# Nanobody variants against an HTH hxlR-type domain-containing protein

The target is an HTH hxlR-type domain-containing protein from Methanobacteriaceae.

Target sequence: MVEKFIIKQCPIELTMKLINKKWVIQLIRDMFFGASRFNEFKENKPNLSNKVLSNCLKEMEHNNLIKKIVDEEDSTNIEYKLTEKGLALNKILYELAMFSLNMDVDNEYYSKEDKIQIEKIFRNQLMK

Starting nanobody, numbered sequentially along the chain: QWQLVESGGGLVQAGGSLRLSCTASGFTISTELWGWYRQTAGNEREWVAFINRGGSPVYADSVKGRFTISRDNAKNTVYLQMNSLKPEDTAVYYCATSNVNFLKPDSWGQGTPVTVSS

This is the structural model for those sequences.
Amino acid sequence: MVEKFIIKQCPIELTMKLINKKWVIQLIRDMFFGASRFNEFKENKPNLSNKVLSNCLKEMEHNNLIKKIVDEEDSTNIEYKLTEKGLALNKILYELAMFSLNMDVDNEYYSKEDKIQIEKIFRNQLMK
Amino acid sequence: QWQLVESGGGLVQAGGSLRLSCTASGFTISTELWGWYRQTAGNEREWVAFINRGGSPVYADSVKGRFTISRDNAKNTVYLQMNSLKPEDTAVYYCATSNVNFLKPDSWGQGTPVTVSS
């Protein structure tokens, strides 16, 4: 009997399969900040077409990162919410923000006071 | 074009309360973070509180437990309930908005003065 080689994926590669696509992390961020509706996700994203957004949300739902909630009395009343799995990405988003805020020595966009405020905002929205 | 209009400032004794409000006109959905800064003479504006689109607030340590921020999206209004006021809360209070893509305030009201006397 020939045994198969067991190929194990790095846990980072498994996570990248879920999040290493354009817009996924940005949409999850928006949901942590309270966005839940299609038009809200498009705000301040001029390069995000309706088709791209729709496909991204469908894939995120397929991967169980979000769930689509449709009002039984009004089928046009649609919300997207993070699942327990989607919510578990909170620390990853926090550390992405903290890397840029604190470890990029060429970051001239934020004063010391800005960094304190922004860290508290991200900690409050993501770590609770 | 849209504007932020603050109201509710005034003179109050230490230990007292004030409620500030800020109404936005001319926009409907771009205020992902909405809140308050304050400024004393000769100093930079300091943040006080923000509230996200879903109603989740964040407070500066100096006001946590004394101030409460809320928003009414139907009225395009944000409120700051200020209780147990102290003389160091004396400042001009500014309403401000930002979105999560920029996080710096991009819109400001004209300010409402608050004076807390001892």

All structures and binding effects described here are computed rather than measured.

## N52T

In the binder's CDR2, N52 packs against target F33 and Q125, hydrogen bonding to Q125 and the F33 backbone. The binder with N52T is predicted to bind about as avidly as the parent sequence, meaning the best design so far, which stays unchanged. Threonine keeps only the Q125 packing, and binder F50 loses contact with target I121. The asparagine's hydrogen bonds therefore seem dispensable in this background.

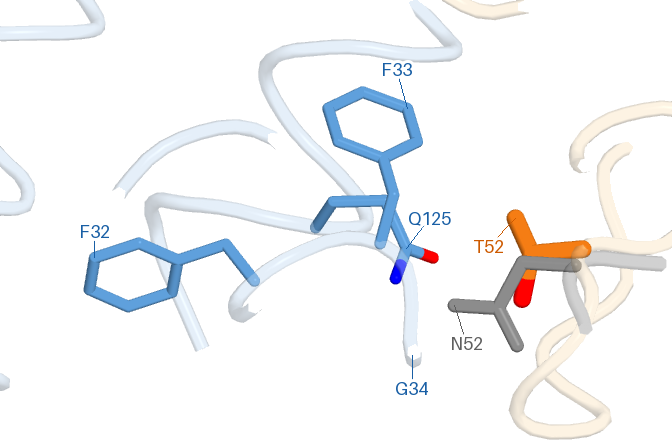
N52T is shown with the old side chain gray, the new one orange, and target F32, F33, G34 and Q125 blue. Dashes in these pictures mark polar contacts in a single prediction; some don't hold up in repeat predictions, and the text doesn't count them.

## V100W and K104Y

In CDR3, V100 rests against target R29 and F33, while K104 hydrogen bonds to the backbone of target Y109. With V100W and K104Y, predicted affinity is diminished versus the parent sequence. No reliable binding geometry emerges. Two added aromatic groups may crowd the loop, but either could be responsible.

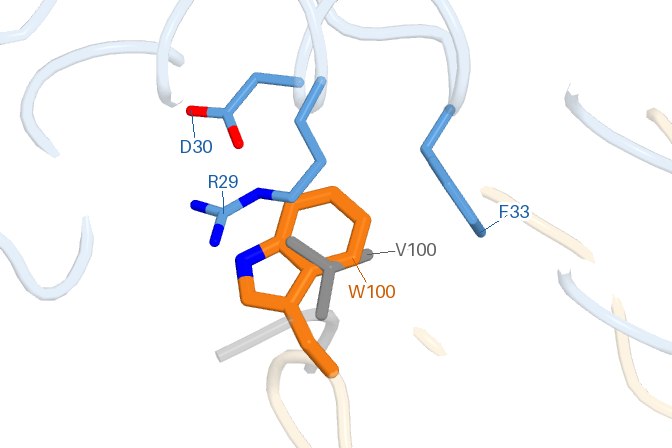
V100W is shown beside target R29, D30 and F33.

## G54H

Binder G54, in CDR2, only grazes target F33 and G34. The G54H variant is expected to bind less tightly than the parent sequence. Its placement is uncertain, but this position may need glycine's small size or backbone freedom.

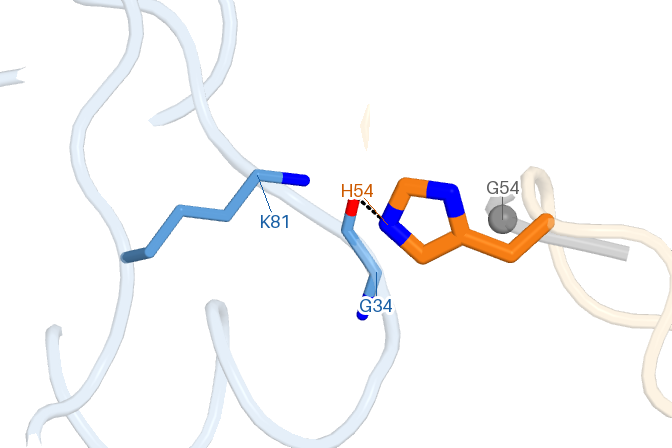
G54H is shown with target G34 and K81.

## N99W

N99 in CDR3 lies against target N44. Due to N99W, the modelled interaction is severely undermined. The variant has no dependable pose, possibly because an indole ring cannot fit where the small polar amide sits.

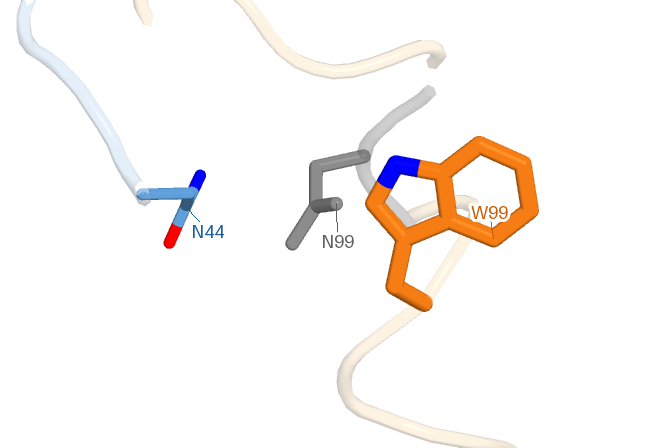
N99W is overlaid on the parent's pose beside target N44.

## I29H and R53N

I29 in CDR1 brushes target E43. R53 in CDR2 forms a salt bridge with that glutamate and packs against target G34, A35 and E40. The binder with I29H and R53N is predicted to bind far less avidly than the parent sequence. Its contacts cannot be assigned. Asparagine may be too short to cover the surface that arginine reaches, although I29H could also contribute.

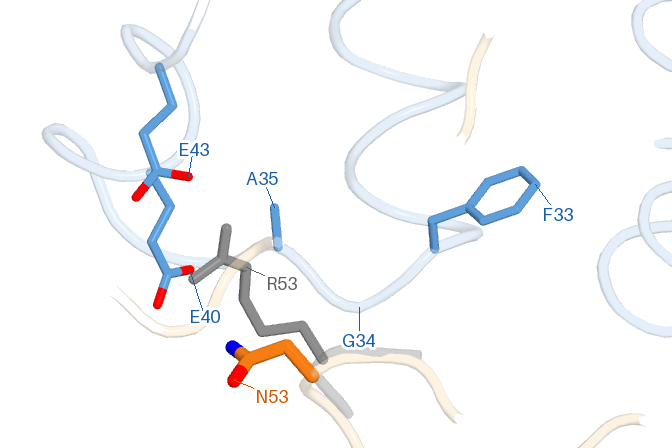
R53N is overlaid on the parent's pose near target G34, A35, E40 and E43.

## N52L and N99Y

Binder N52 hydrogen bonds to target F33 and Q125, and binder N99 touches target N44. With N52L and N99Y, computed affinity falls below that of the parent sequence. The complex is poorly defined. Added bulk at position 99 is a plausible cause, as with tryptophan, but the pair does not isolate it.

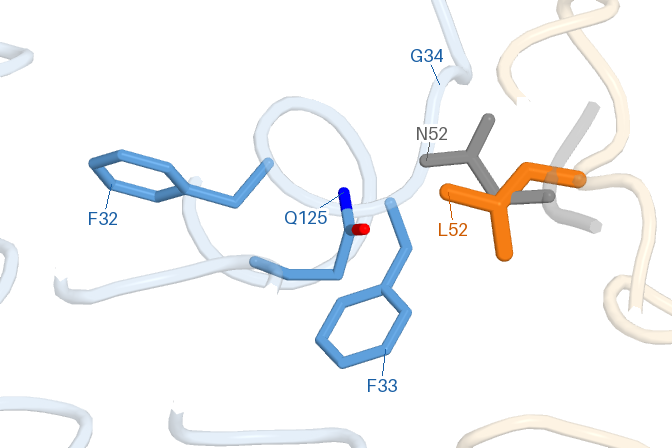
N52L is shown among target F32, F33, G34 and Q125.

## I29F and S30D

The CDR1 neighbours I29 and S30 each make marginal contact with target E43. The variant with I29F and S30D is expected to bind less tightly than the parent sequence. No trustworthy structure explains why. Aspartate might repel the acidic target surface, or phenylalanine might distort the loop.

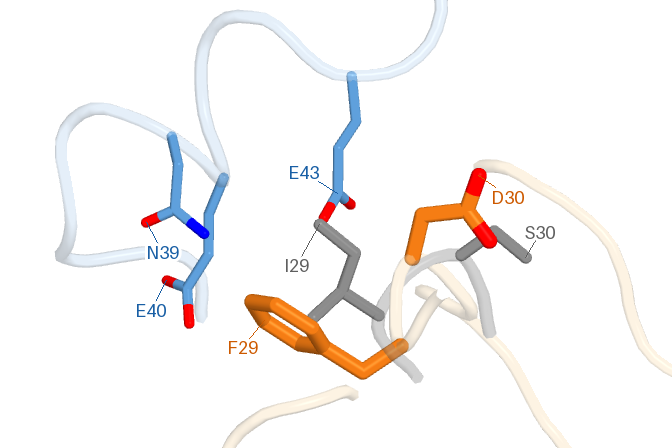
I29F and S30D are shown near target N39, E40 and E43.

## K104I

Binder K104 donates a hydrogen bond to the backbone of target Y109. With K104I, the predicted interaction is essentially undisturbed, and the mutation is not carried forward. Isoleucine packs against target D114 and I118 instead, while binder V58 loses contact with target I121. The new packing may offset these losses.

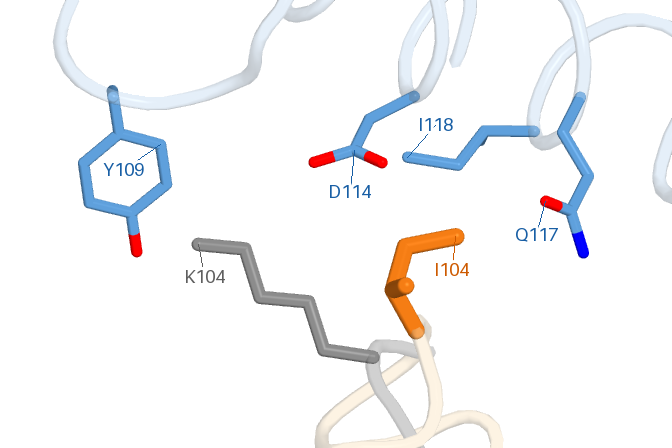
K104I is shown with target Y109, D114, Q117 and I118.

## R53Y and V100F

Binder R53 spans target G34, A35 and E40 and pairs with E43, while binder V100 meets target R29 and F33. The binder with R53Y and V100F is predicted to bind much less avidly than the parent sequence. It cannot be placed with confidence. Both variants with an aromatic residue at position 100 fare poorly, suggesting limited room, though each carries a second mutation.

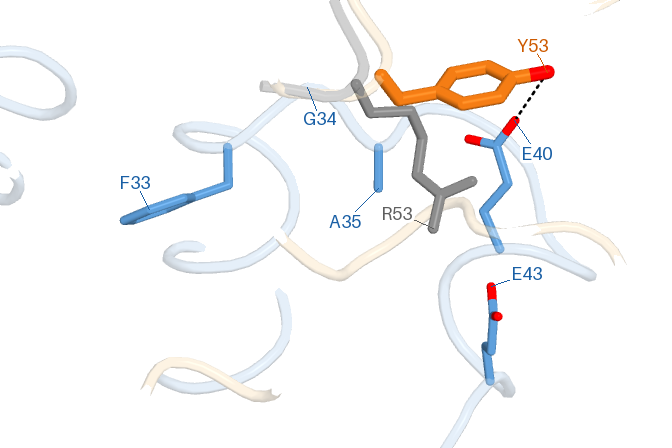
R53Y is shown with target F33, G34, A35, E40 and E43.

## V58T and N99L

V58 in CDR2 contacts target I121 and N124, and binder N99 contacts target N44. For V58T with N99L, predicted affinity is greatly diminished versus the parent sequence. The pose is unresolved. Threonine brings a hydroxyl to a partly nonpolar contact and leucine removes a polar amide, so either could be costly.

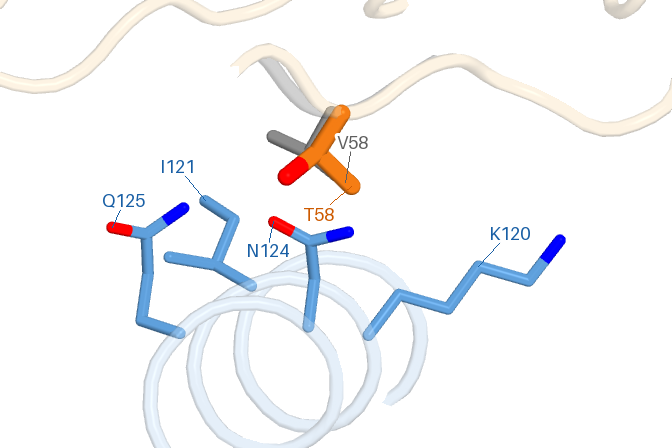
V58T is overlaid on the parent's pose near target K120, I121, N124 and Q125.

## N99I

Here binder N99, which adjoins target N44, changes alone. The N99I variant is expected to bind far less tightly than the parent sequence. Again there is no reliable pose. Isoleucine is much smaller than tryptophan, so bulk alone is an unlikely explanation. Asparagine's polarity or backbone preferences may help shape CDR3.

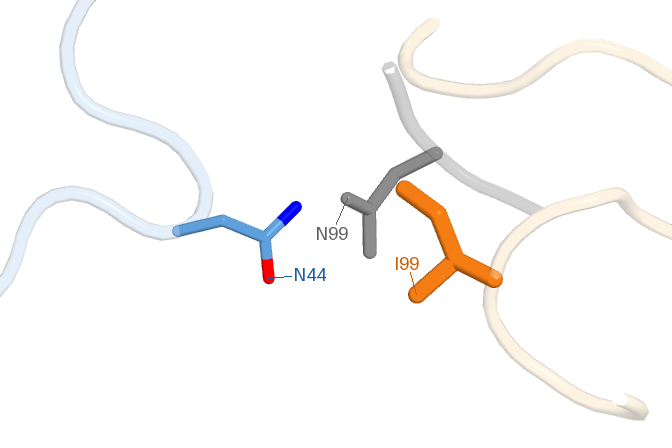
N99I is overlaid on the parent's pose beside target N44.

## E32K and R53Y

E32 in CDR1 sits near the like charges of target D30 and E43. Binder R53 pairs with that same E43 and touches target G34, A35 and E40. Due to E32K and R53Y, the modelled interaction is strongly reinforced, and this variant becomes the parent sequence.

K32 now supplies the salt bridge to target E43. Y53 lies across target F33, G34 and A35, with a backbone-to-backbone hydrogen bond to F33. Binder T31, W47 and F50 gain packing against target E40, I121 and F33, respectively. Reversing the charge probably relieves repulsion and frees position 53 for aromatic packing, although neither mutation is tested alone. R53Y also appears in the unfavorable pairing with V100F, which shows why a double mutant cannot settle the value of either member.

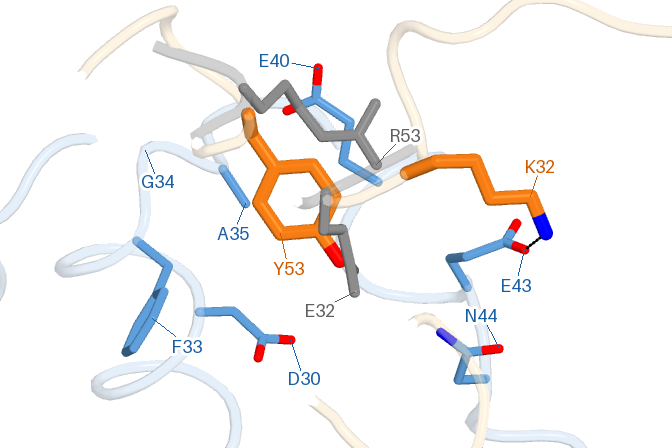
E32K and R53Y are shown with target D30, F33, G34, A35 and E43.

## N52G

Binder N52 still packs against and hydrogen bonds to target F33 and Q125. The binder with N52G is predicted to bind far less avidly than the new parent sequence. Glycine scarcely reaches F33, and the binder loses both the K32 salt bridge and V58 packing against target I121. Since threonine is tolerated in the earlier background, filling this space or restraining the loop may matter more than the hydrogen bonds.

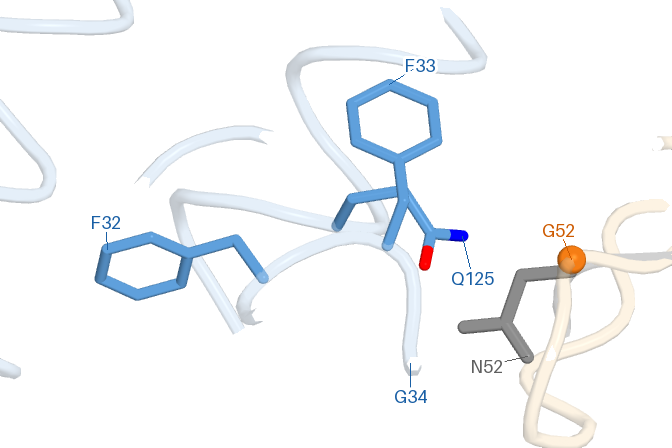
N52G is shown among target F32, F33, G34 and Q125.

## T31N and S56P

T31 in CDR1 rests against target E40 and E43, and S56 in CDR2 hydrogen bonds to target Q125. With T31N and S56P, computed affinity drops sharply from that of the parent sequence. The new contacts are uncertain. Proline removes a hydroxyl and restricts the backbone, which could disrupt CDR2, but its effect is not isolated.

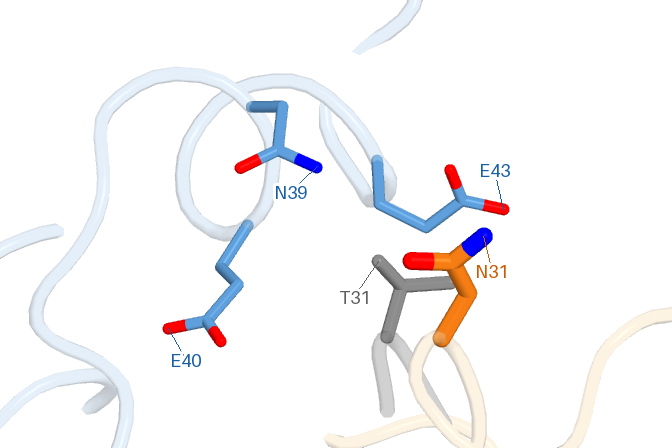
T31N is shown near target N39, E40 and E43.

## F102T

F102 in CDR3 makes no consistent contact with the target. The F102T variant is expected to bind more tightly than the parent sequence and replaces it. Threonine makes no lasting contact either, and binder L103 loses packing against target I118. The contacts do not explain the gain.

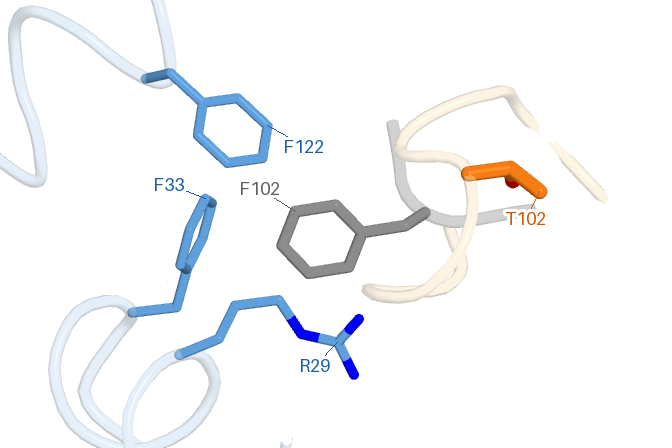
F102T is shown with target R29, F33 and F122.

## T31N and N101W

Binder T31 touches target E40 and E43, while N101 in CDR3 hydrogen bonds to target R29 and the N44 backbone. Due to T31N and N101W, the predicted interaction is undermined.

N31 hydrogen bonds to target E43, but W101 only skims target R29, N44, K45 and Y110. Binder T102, L103 and K104 gain contacts with target Y110, I118 and Y109, respectively, while binder W47 loses target I121. Losing the hydrogen bonds of N101 probably outweighs the gains.

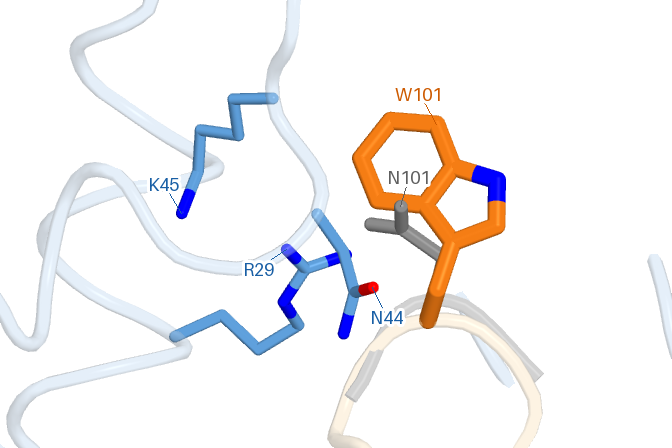
N101W is shown beside target R29, N44 and K45.

## T31N and S98L

Binder T31 lies against target E40 and E43, whereas S98 in CDR3 has no stable target contact. With T31N and S98L, predicted affinity improves over the parent sequence, and both mutations are kept.

N31 packs against target N39 and E40 and hydrogen bonds to E43, while L98 just brushes target N44. Binder K32 adds packing against target E43, binder S56 hydrogen bonds to target Q125, and binder F50 trades target F33 for Q125. The amide plausibly suits this polar patch, but the other variants containing T31N fare worse, and an indirect contribution from S98L remains possible.

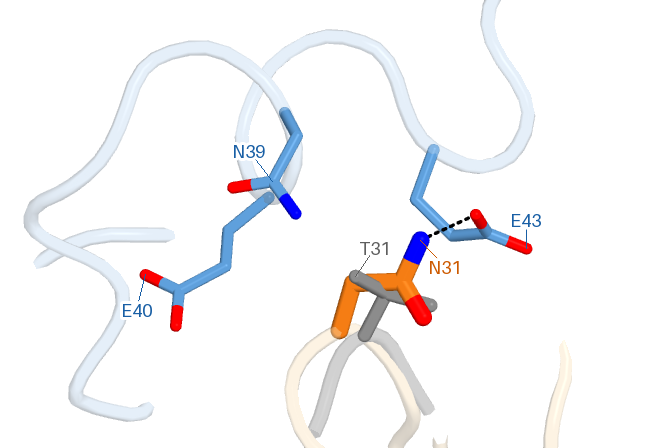
T31N is shown with target N39, E40 and E43.

## T31N, E32K, R53Y, S98L and F102T together

The best design carries these five mutations and is predicted, with a confidently modelled interface, to bind far more tightly than the starting nanobody.

Final sequence: QWQLVESGGGLVQAGGSLRLSCTASGFTISNKLWGWYRQTAGNEREWVAFINYGGSPVYADSVKGRFTISRDNAKNTVYLQMNSLKPEDTAVYYCATLNVNTLKPDSWGQGTPVTVSS

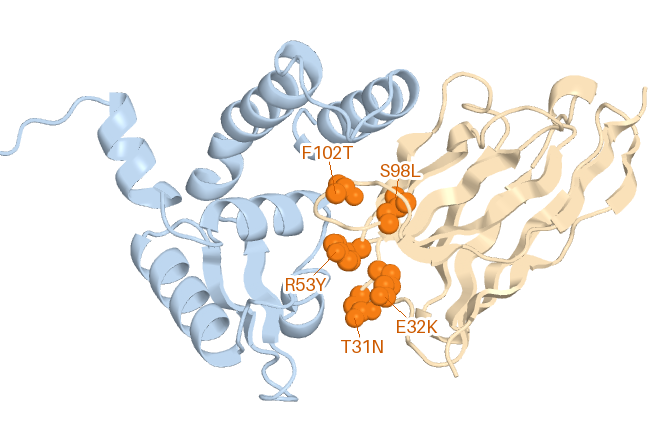
The final complex shows the target in pale blue and the binder in pale orange, with mutated side chains as orange spheres.

## What the predictions favor

Around target E43, the predictions favor a positive residue at binder position 32 and a hydrogen bond donor at 31. These accompany tyrosine at 53, which covers target F33 to A35. Position 52 accepts a compact polar side chain, and 54 favors glycine over histidine.

Along the target helix bearing Q117 to Q125, binder W47, F50, V58 and L103 provide nonpolar packing, Y37 and S56 provide hydrogen bonds, and D61 pairs with target K120. Most of these roles rest on modelled contacts alone.

In CDR3, the predictions favor asparagines at 99 and 101 flanking a compact valine, facing target R29, F33 and N44. They prefer threonine to phenylalanine at 102 and tolerate lysine or isoleucine at 104. The clearest changes to avoid are hydrophobic replacements at 99 and glycine at 52. Paired mutations also argue, less firmly, against aromatic residues at 100 or 101, proline at 56, and acidic CDR1 residues facing target E43.